Engineer: The target is a DUF6378 domain-containing protein from Alphaproteobacteria: MKAADFLSQVALIVRERGEVYGDPRANLGDTAARWSATLGHKVTPAQVCLCMVDLKMSRLKASPRHLDSLQDICGYISLLAEIVTD

The starting binder is a nanobody, numbered sequentially along its chain: QVQLQESGGGLVQAGGSLRLSCAASGSVTSYNLMGWYRQAPGKQREFVAISIRSLTDYAGSVKGRFTISRDNAKNTVYLQMNSLEPEDTAVYYCNVQAGGYMYWGQGTQVTVSA

Here is the predicted structure of the unmutated complex.
């Protein structure tokens, strides 16, 4: 799979997930609130994106060919880009 | 644990049409990416079309000529190929992404004569 085709595939996945799971920005906000309660200090939606990328990077270390992890990293980076360009 | 069987390839003259089918067995749902790739002699395998649920995308070279569709009840994906050109000659591979991996069929030959 060429890199450009992979990125196009990620764009399609992000659209599909929005249709199934609802607004990703709202889901990041809810996750940030839950993690804030768990950790006892404020966690932001941007920090959720970074931590999810870290989780998927750890998965790729063990399974470098795992497409879901590759797609998820790009998805979370894309959501982070949306947040920081508001 | 996913098996794919393509069918519908063959020889056709330029300007003609073919419909490819790919039946998937195993753990596949409408939430899995299913699609088509092709490989011409001496070239790398290239993307043709992809579908997830009702969403689709196409390579620029086939937009407007090829249509991907799904029958989720049969776990089958189709590629309707219209206005075929000799440059479309390739082995066409069905693909499913499931459980974090890509699964491939054996391929079906499409030959478009001038």
């Amino acid at each position: 799979m060429k890199a450009a085709d992979f990125l196009s595939q990620v764009a399609l996945i992000v659209r599909e997930r929005g249709e199934v799971y609802g607004d990703p920005r709202a889901n990041l906000g809810d996750t940030a609130a839950r993690w804030s309660a768990t950790l006892g200090h404020k966690v932001t939606p941007a920090q959720v994106c970074l931590c999810m990328v870290d989780l998927k990077m750890s998965r790729l270390k063990a399974s470098p060919r795992h497409l879901d992890s590759l797609q998820d990293i790009c998805g979370y980076i894309s959501l982070l880009a949306e947040i920081v360009t508001d | 644990q996913v098996q794919l069987q393509e069918s519908g390839g063959g020889l056709v003259q330029a300007g003609g049409s073919l419909r490819l089918s790919c039946a998937a067995s195993g753990s596949v749902t409408s939430y899995n990416l299913m699609g088509w790739y092709r490989q011409a002699p001496g070239k790398q395998r290239e993307f043709v079309a992809i579908s997830i649920r009702s969403l689709t995308d196409y390579a620029g070279s086939v937009k407007g000529r090829f249509t991907i569709s799904r029958d989720n009840a049969k776990n089958t994906v189709y590629l309707q190929m219209n206005s075929l050109e000799p440059e479309d000659t390739a082995v066409y591979y069905c693909n499913v992404q499931a459980g974090g991996y890509m699964y491939w069929g054996q391929g079906t030959q499409v030959t478009v004569s001038a």

Where does it sit?

Analyst: CDR1 and CDR2 lie along the target helix bearing Q9, L12, I13 and E16, while CDR3 reaches target L67, D68 and Q71. All structures and binding effects here are computed, not measured.

Engineer: Is the mutant with D to Y at position 57 and G to Y at position 99 predicted to bind more strongly?

Analyst: No, it appears to bind more weakly. Originally, D57 in CDR2 grazes target S8 and L12, and G99 in CDR3 grazes target H66 and D68. The rings may crowd these spots, but the mutant's placement is uncertain.

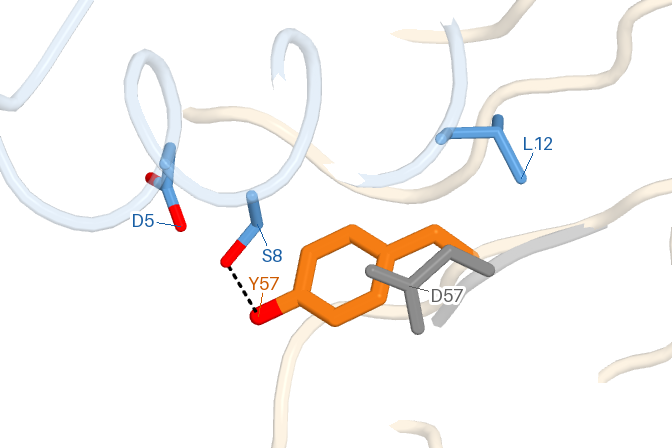
D to Y at position 57 near target D5, S8 and L12, with the old side chain gray, the new orange and target residues blue. These views use one predicted model apiece and draw its polar contacts as dashes; some don't hold up in repeat predictions, and the text doesn't count them.

Engineer: Could N to R at position 32, S to R at 54, L to N at 55 and G to N at 99 cost some predicted grip?

Analyst: No, the modelled grip tightens, making this the baseline. In CDR1, N32 has no steady contact, whereas R32 forms salt bridges with target D68 and D72 and hydrogen-bonds to Q71. In CDR2, R54 pairs with target E19, and N55 trades some packing for hydrogen bonds to target E16 and E19. N99 only brushes the target. Complementing the acidic surface probably helps, though no change is isolated.

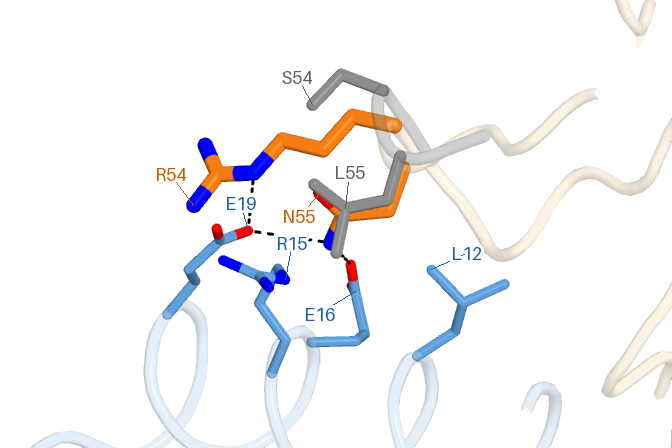
L to N at position 55 and S to R at 54, with target L12, R15, E16 and E19.

Engineer: Does G to N at position 100 enhance predicted affinity over the baseline?

Analyst: No, it is greatly diminished, and no reliable pose emerges. In the baseline, G100 in CDR3 hydrogen-bonds backbone to backbone with target L67. That close approach may need glycine's small size or flexibility.

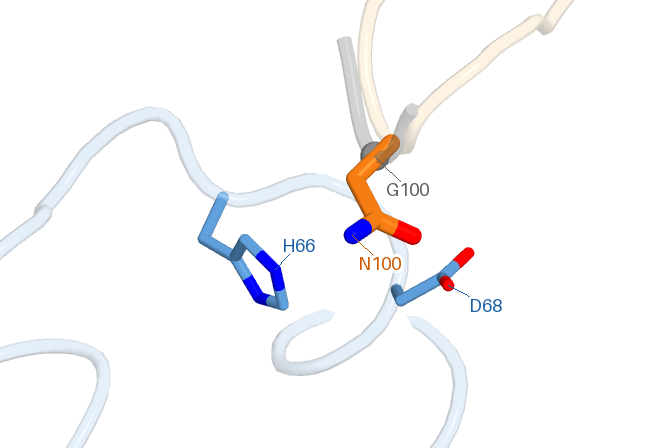
G to N at position 100, with target H66 and D68.

Engineer: Does N to V at position 55 reduce the predicted hold?

Analyst: No, the modelled hold is about the same, so N55 stays. Valine gives up the hydrogen bonds to target E16 and E19 and rests against E16, suggesting those bonds are dispensable.

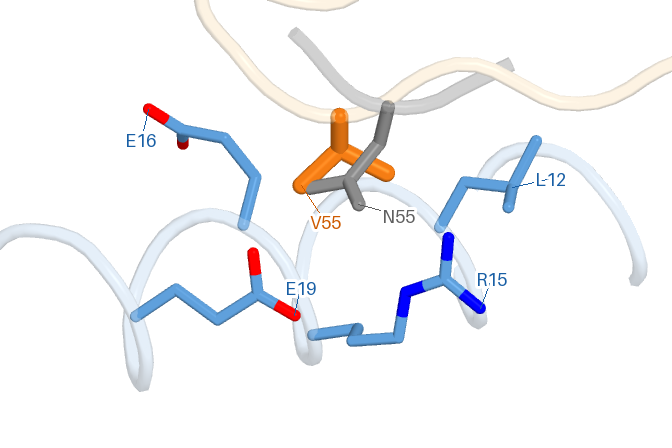
N to V at position 55, with target L12, R15, E16 and E19.

Engineer: Is predicted binding preserved with R to H at position 32 and N to G at 55?

Analyst: No, it is sharply reduced, with no dependable pose. Shorter and mostly neutral, histidine is unlikely to replace arginine's salt bridges to target D68 and D72. Glycine also removes the side chain facing target E16 and E19, so either change could contribute.

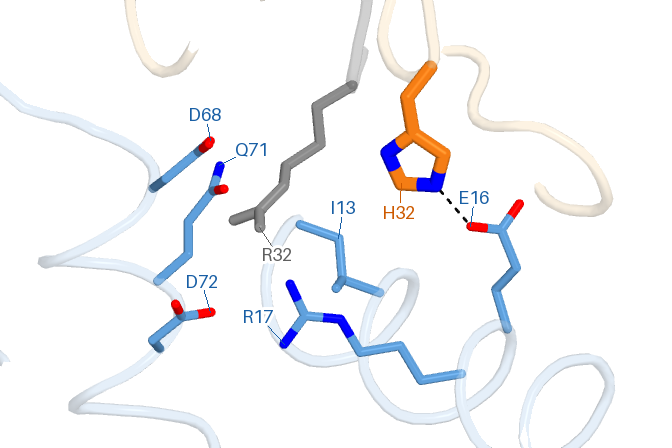
R to H at position 32, with target I13, R17, D68, Q71 and D72.

Engineer: Are I to Q at position 50, R to S at 54, N to D at 99 and G to L at 100 predicted to strengthen or weaken binding?

Analyst: They are predicted to weaken it greatly, leaving the pose unresolved. They replace CDR2's I50, which lies against target Q9, remove the charge paired with target E19, and put an acid near target H66. Losing G100 might suffice, given the asparagine result.

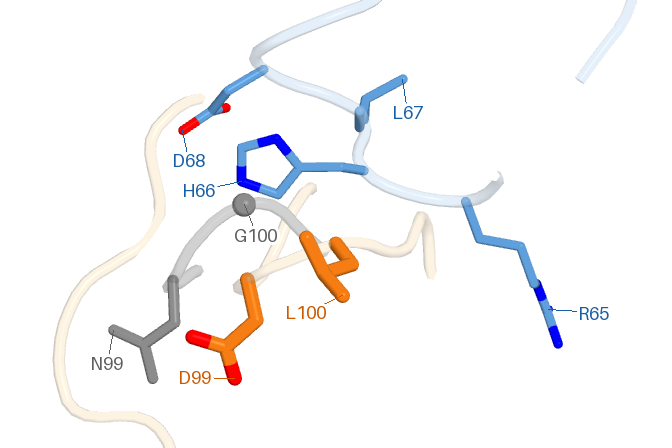
G to L at position 100 and N to D at 99, with target R65, H66, L67 and D68.

Engineer: Is the mutant with R to L at position 53 and G to N at 100 predicted to bind more strongly?

Analyst: No, it appears far weaker and has no trustworthy placement. Leucine cannot keep the salt bridge from CDR2's R53 to target E16, but N100 alone is already damaging, so this says little about position 53.

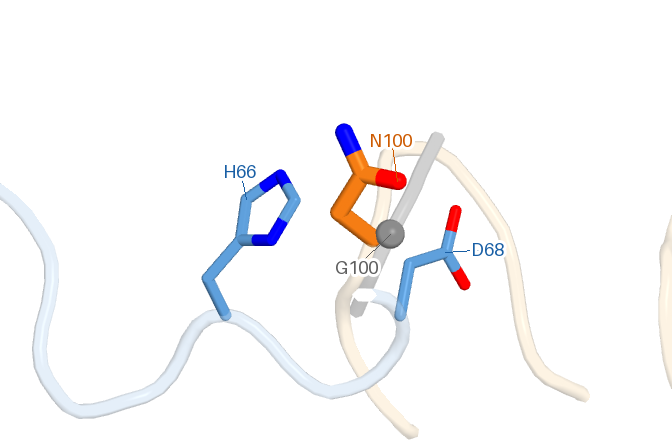
G to N at position 100, with target H66 and D68.

Engineer: Could M to G at position 102 cost some predicted grip?

Analyst: No, the computed grip tightens, and this becomes the baseline. M102 in CDR3 leans on target L67, which glycine only skims. However, G100 gains a backbone hydrogen bond with target D68, and framework Q44 meets target K2. Removing bulk may let the loop settle better.

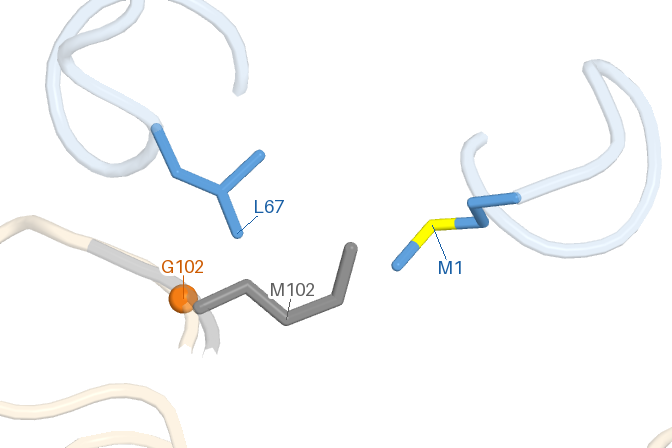
M to G at position 102, with target M1 and L67.

Engineer: Do L to I at position 33 and I to L at 52 enhance predicted affinity?

Analyst: Yes, it is enhanced, and both carry forward. In CDR1, I33 keeps leucine's contact with target Q9 but loses I13. In CDR2, L52 still covers target L12, I13 and E16. Binder R53 and R54 gain backbone hydrogen bonds to target E16, so the altered branching may seat CDR2 better.

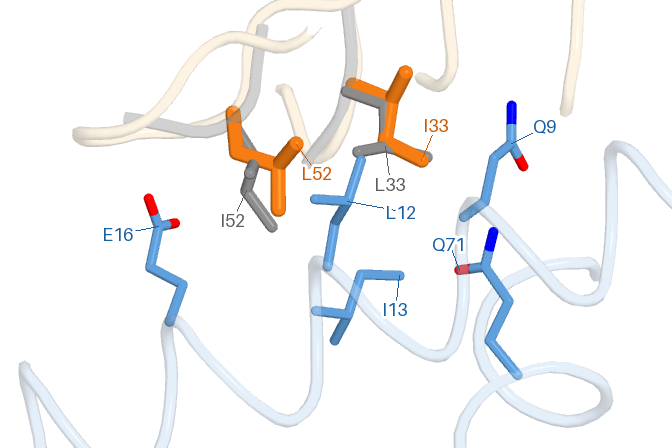
I to L at position 52 and L to I at 33, with target Q9, L12, I13 and E16.

Engineer: Do R to Y at position 32, I to Y at 50, Q to F at 97 and Y to D at 101 reduce the predicted hold?

Analyst: Yes, the modelled hold falls steeply, and no convincing pose remains. R32's salt bridges go, and phenylalanine cannot make the hydrogen bonds from CDR3's Q97 to target D68 and Q71. Binder I50 on target Q9 and L12, and Y101 on target R65 and H66, are also replaced, so the causes are entangled.

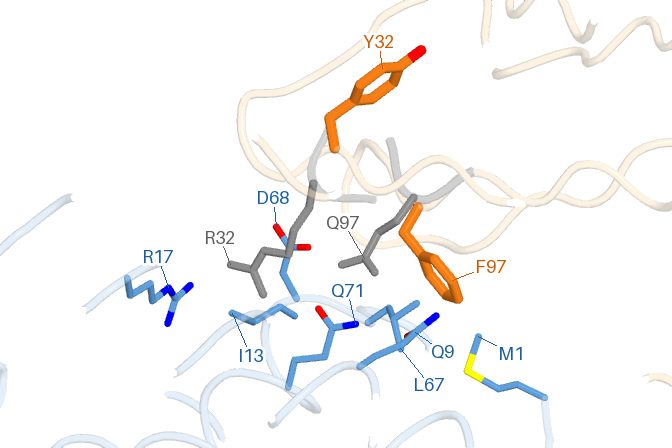
R to Y at position 32 and Q to F at 97, laid onto the earlier pose, with target L67, D68 and Q71.

Engineer: Is predicted binding preserved with N to G at position 95 and Y to N at 101?

Analyst: No, it is reduced. N95 in CDR3 only grazes the target, and glycine has no steady contact. N101 loses the ring's packing against target R65 and H66, and G100 loses its bond to target D68. The ring may help brace the loop.

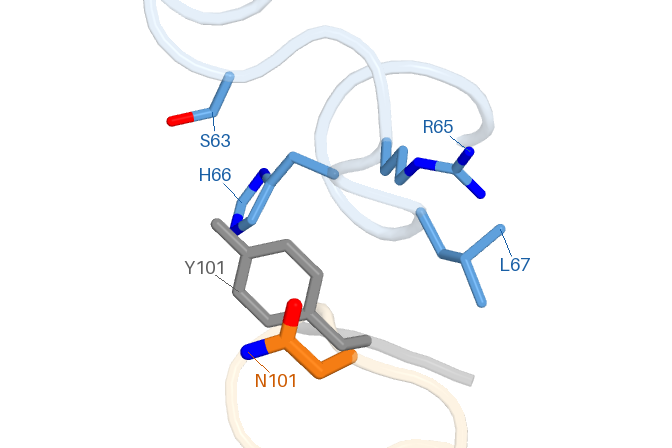
Y to N at position 101, with target S63, R65, H66 and L67.

Engineer: Are Y to I at position 31 and D to L at 57 predicted to strengthen or weaken binding?

Analyst: They are predicted to strengthen it, giving a new baseline. Neither residue at CDR1's position 31 steadily contacts the target, and L57 touches target L12 more lightly than aspartate does. Binder N55 gains packing on target L12 and Q44 hydrogen-bonds to target K2, but the contacts offer no clear explanation.

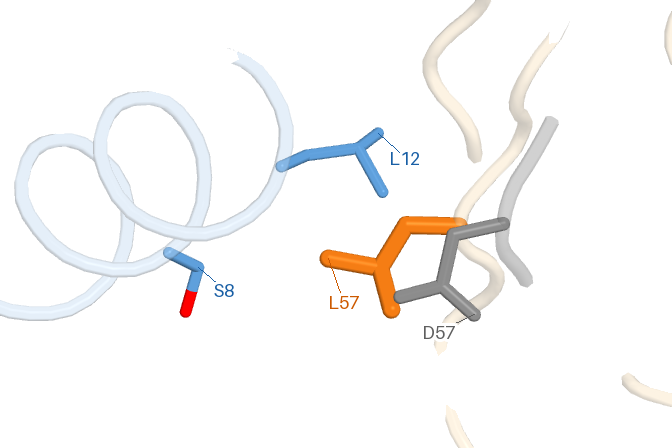
D to L at position 57, with target S8 and L12.

Engineer: Is the mutant with G to I at position 102 predicted to bind more strongly?

Analyst: No, it appears weaker, although isoleucine restores packing on target L67. Methionine also trails glycine, suggesting that room or flexibility here matters more than that contact.

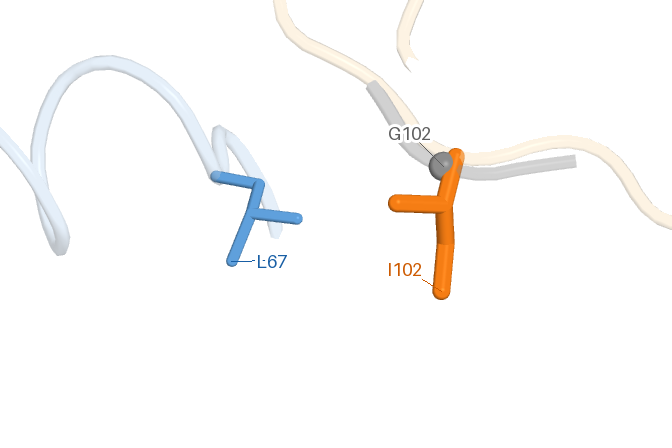
G to I at position 102, with target L67.

Engineer: Could Q to R at position 97 cost some predicted grip?

Analyst: Yes, the modelled grip loosens greatly. R97 turns glutamine's hydrogen bond with target D68 into a salt bridge and reaches target Q9. But binder R32 loses its salt bridge to target D72, plus its packing and backbone bond to D68. The arginines seem to compete for one acidic patch.

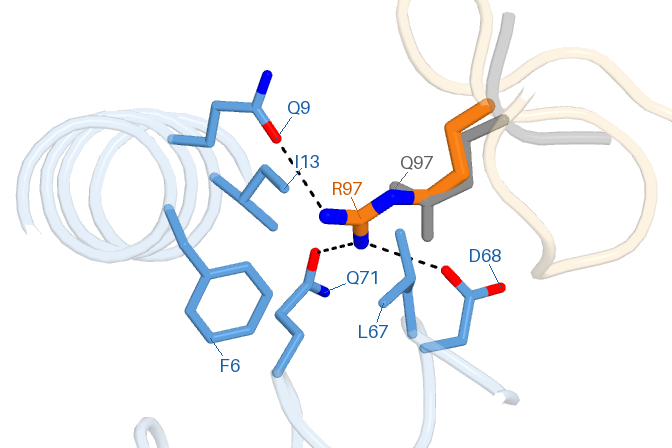
Q to R at position 97, with target Q9, L67, D68 and Q71.

Engineer: Do R to N at position 32 and Q to Y at 97 enhance predicted affinity?

Analyst: No, it is much diminished, with no credible pose. Asparagine lacks arginine's reach and charge toward target D68 and D72, and tyrosine may fit poorly where glutamine bonds to target D68 and Q71.

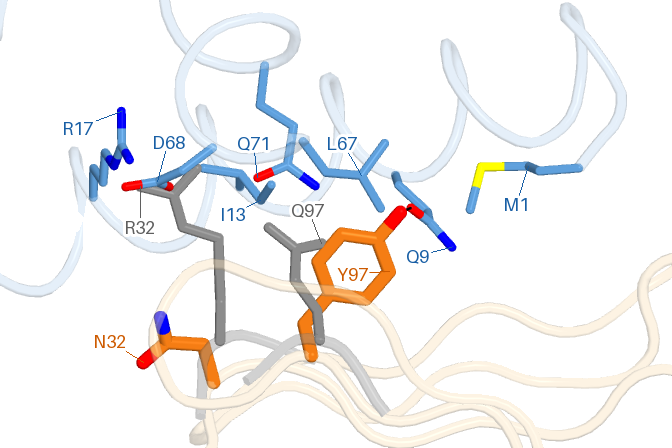
Q to Y at position 97 and R to N at 32, with target L67, D68 and Q71.

Engineer: Do R to S at position 32, R to K at 54, Q to R at 97 and G to K at 100 reduce the predicted hold?

Analyst: Yes, the computed hold drops sharply and the pose shifts. S32 makes no steady contact. R97 pairs with target D72 but sits near positively charged target R17 and K56. K54 loses packing on target E16 and V20, and K100 loses the backbone bonds to target L67 and D68.

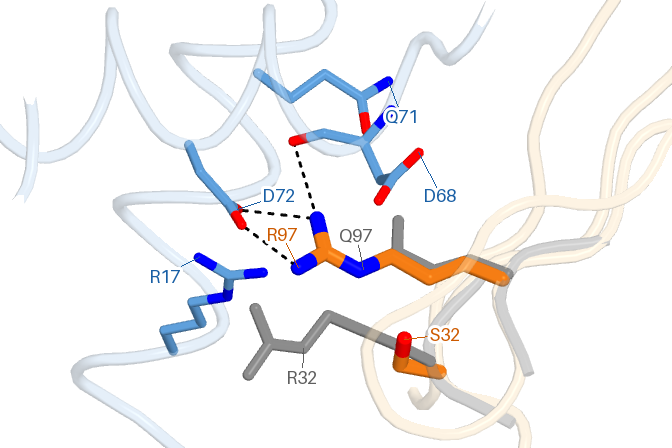
Q to R at position 97 and R to S at 32, with the old binder laid onto the new pose beside target R17, D68, Q71 and D72.

Engineer: Which design comes out best?

Analyst: The baseline that gains I31 and L57, predicted to bind far better than the start: QVQLQESGGGLVQAGGSLRLSCAASGSVTSIRIMGWYRQAPGKQREFVAISLRRNTLYAGSVKGRFTISRDNAKNTVYLQMNSLEPEDTAVYYCNVQANGYGYWGQGTQVTVSA

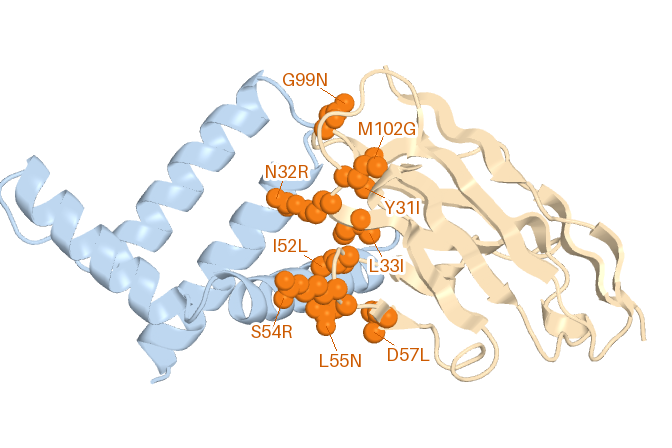
The final complex, with the target pale blue, the binder pale orange and side chains that differ from the start as orange spheres.

Engineer: What does this target want from a binder?

Analyst: The predictions favor a long positive side chain at binder position 32 for target D68 and D72, with neutral Q97 bonding to D68 and Q71. They favor glycine at 100 for backbone pairing with target L67 and D68, glycine at 102, and probably a ring at 101 against target R65 and H66.

Along the target's Q9 to E16 stretch, they favor aliphatic I33, I50 and L52, with R53 and R54 making backbone bonds to E16. Position 55 accepts asparagine or valine.

They disfavor arginine at 97 and bulk at 100 or 102. Every mutant replacing R32 also fares much worse, though always alongside other changes.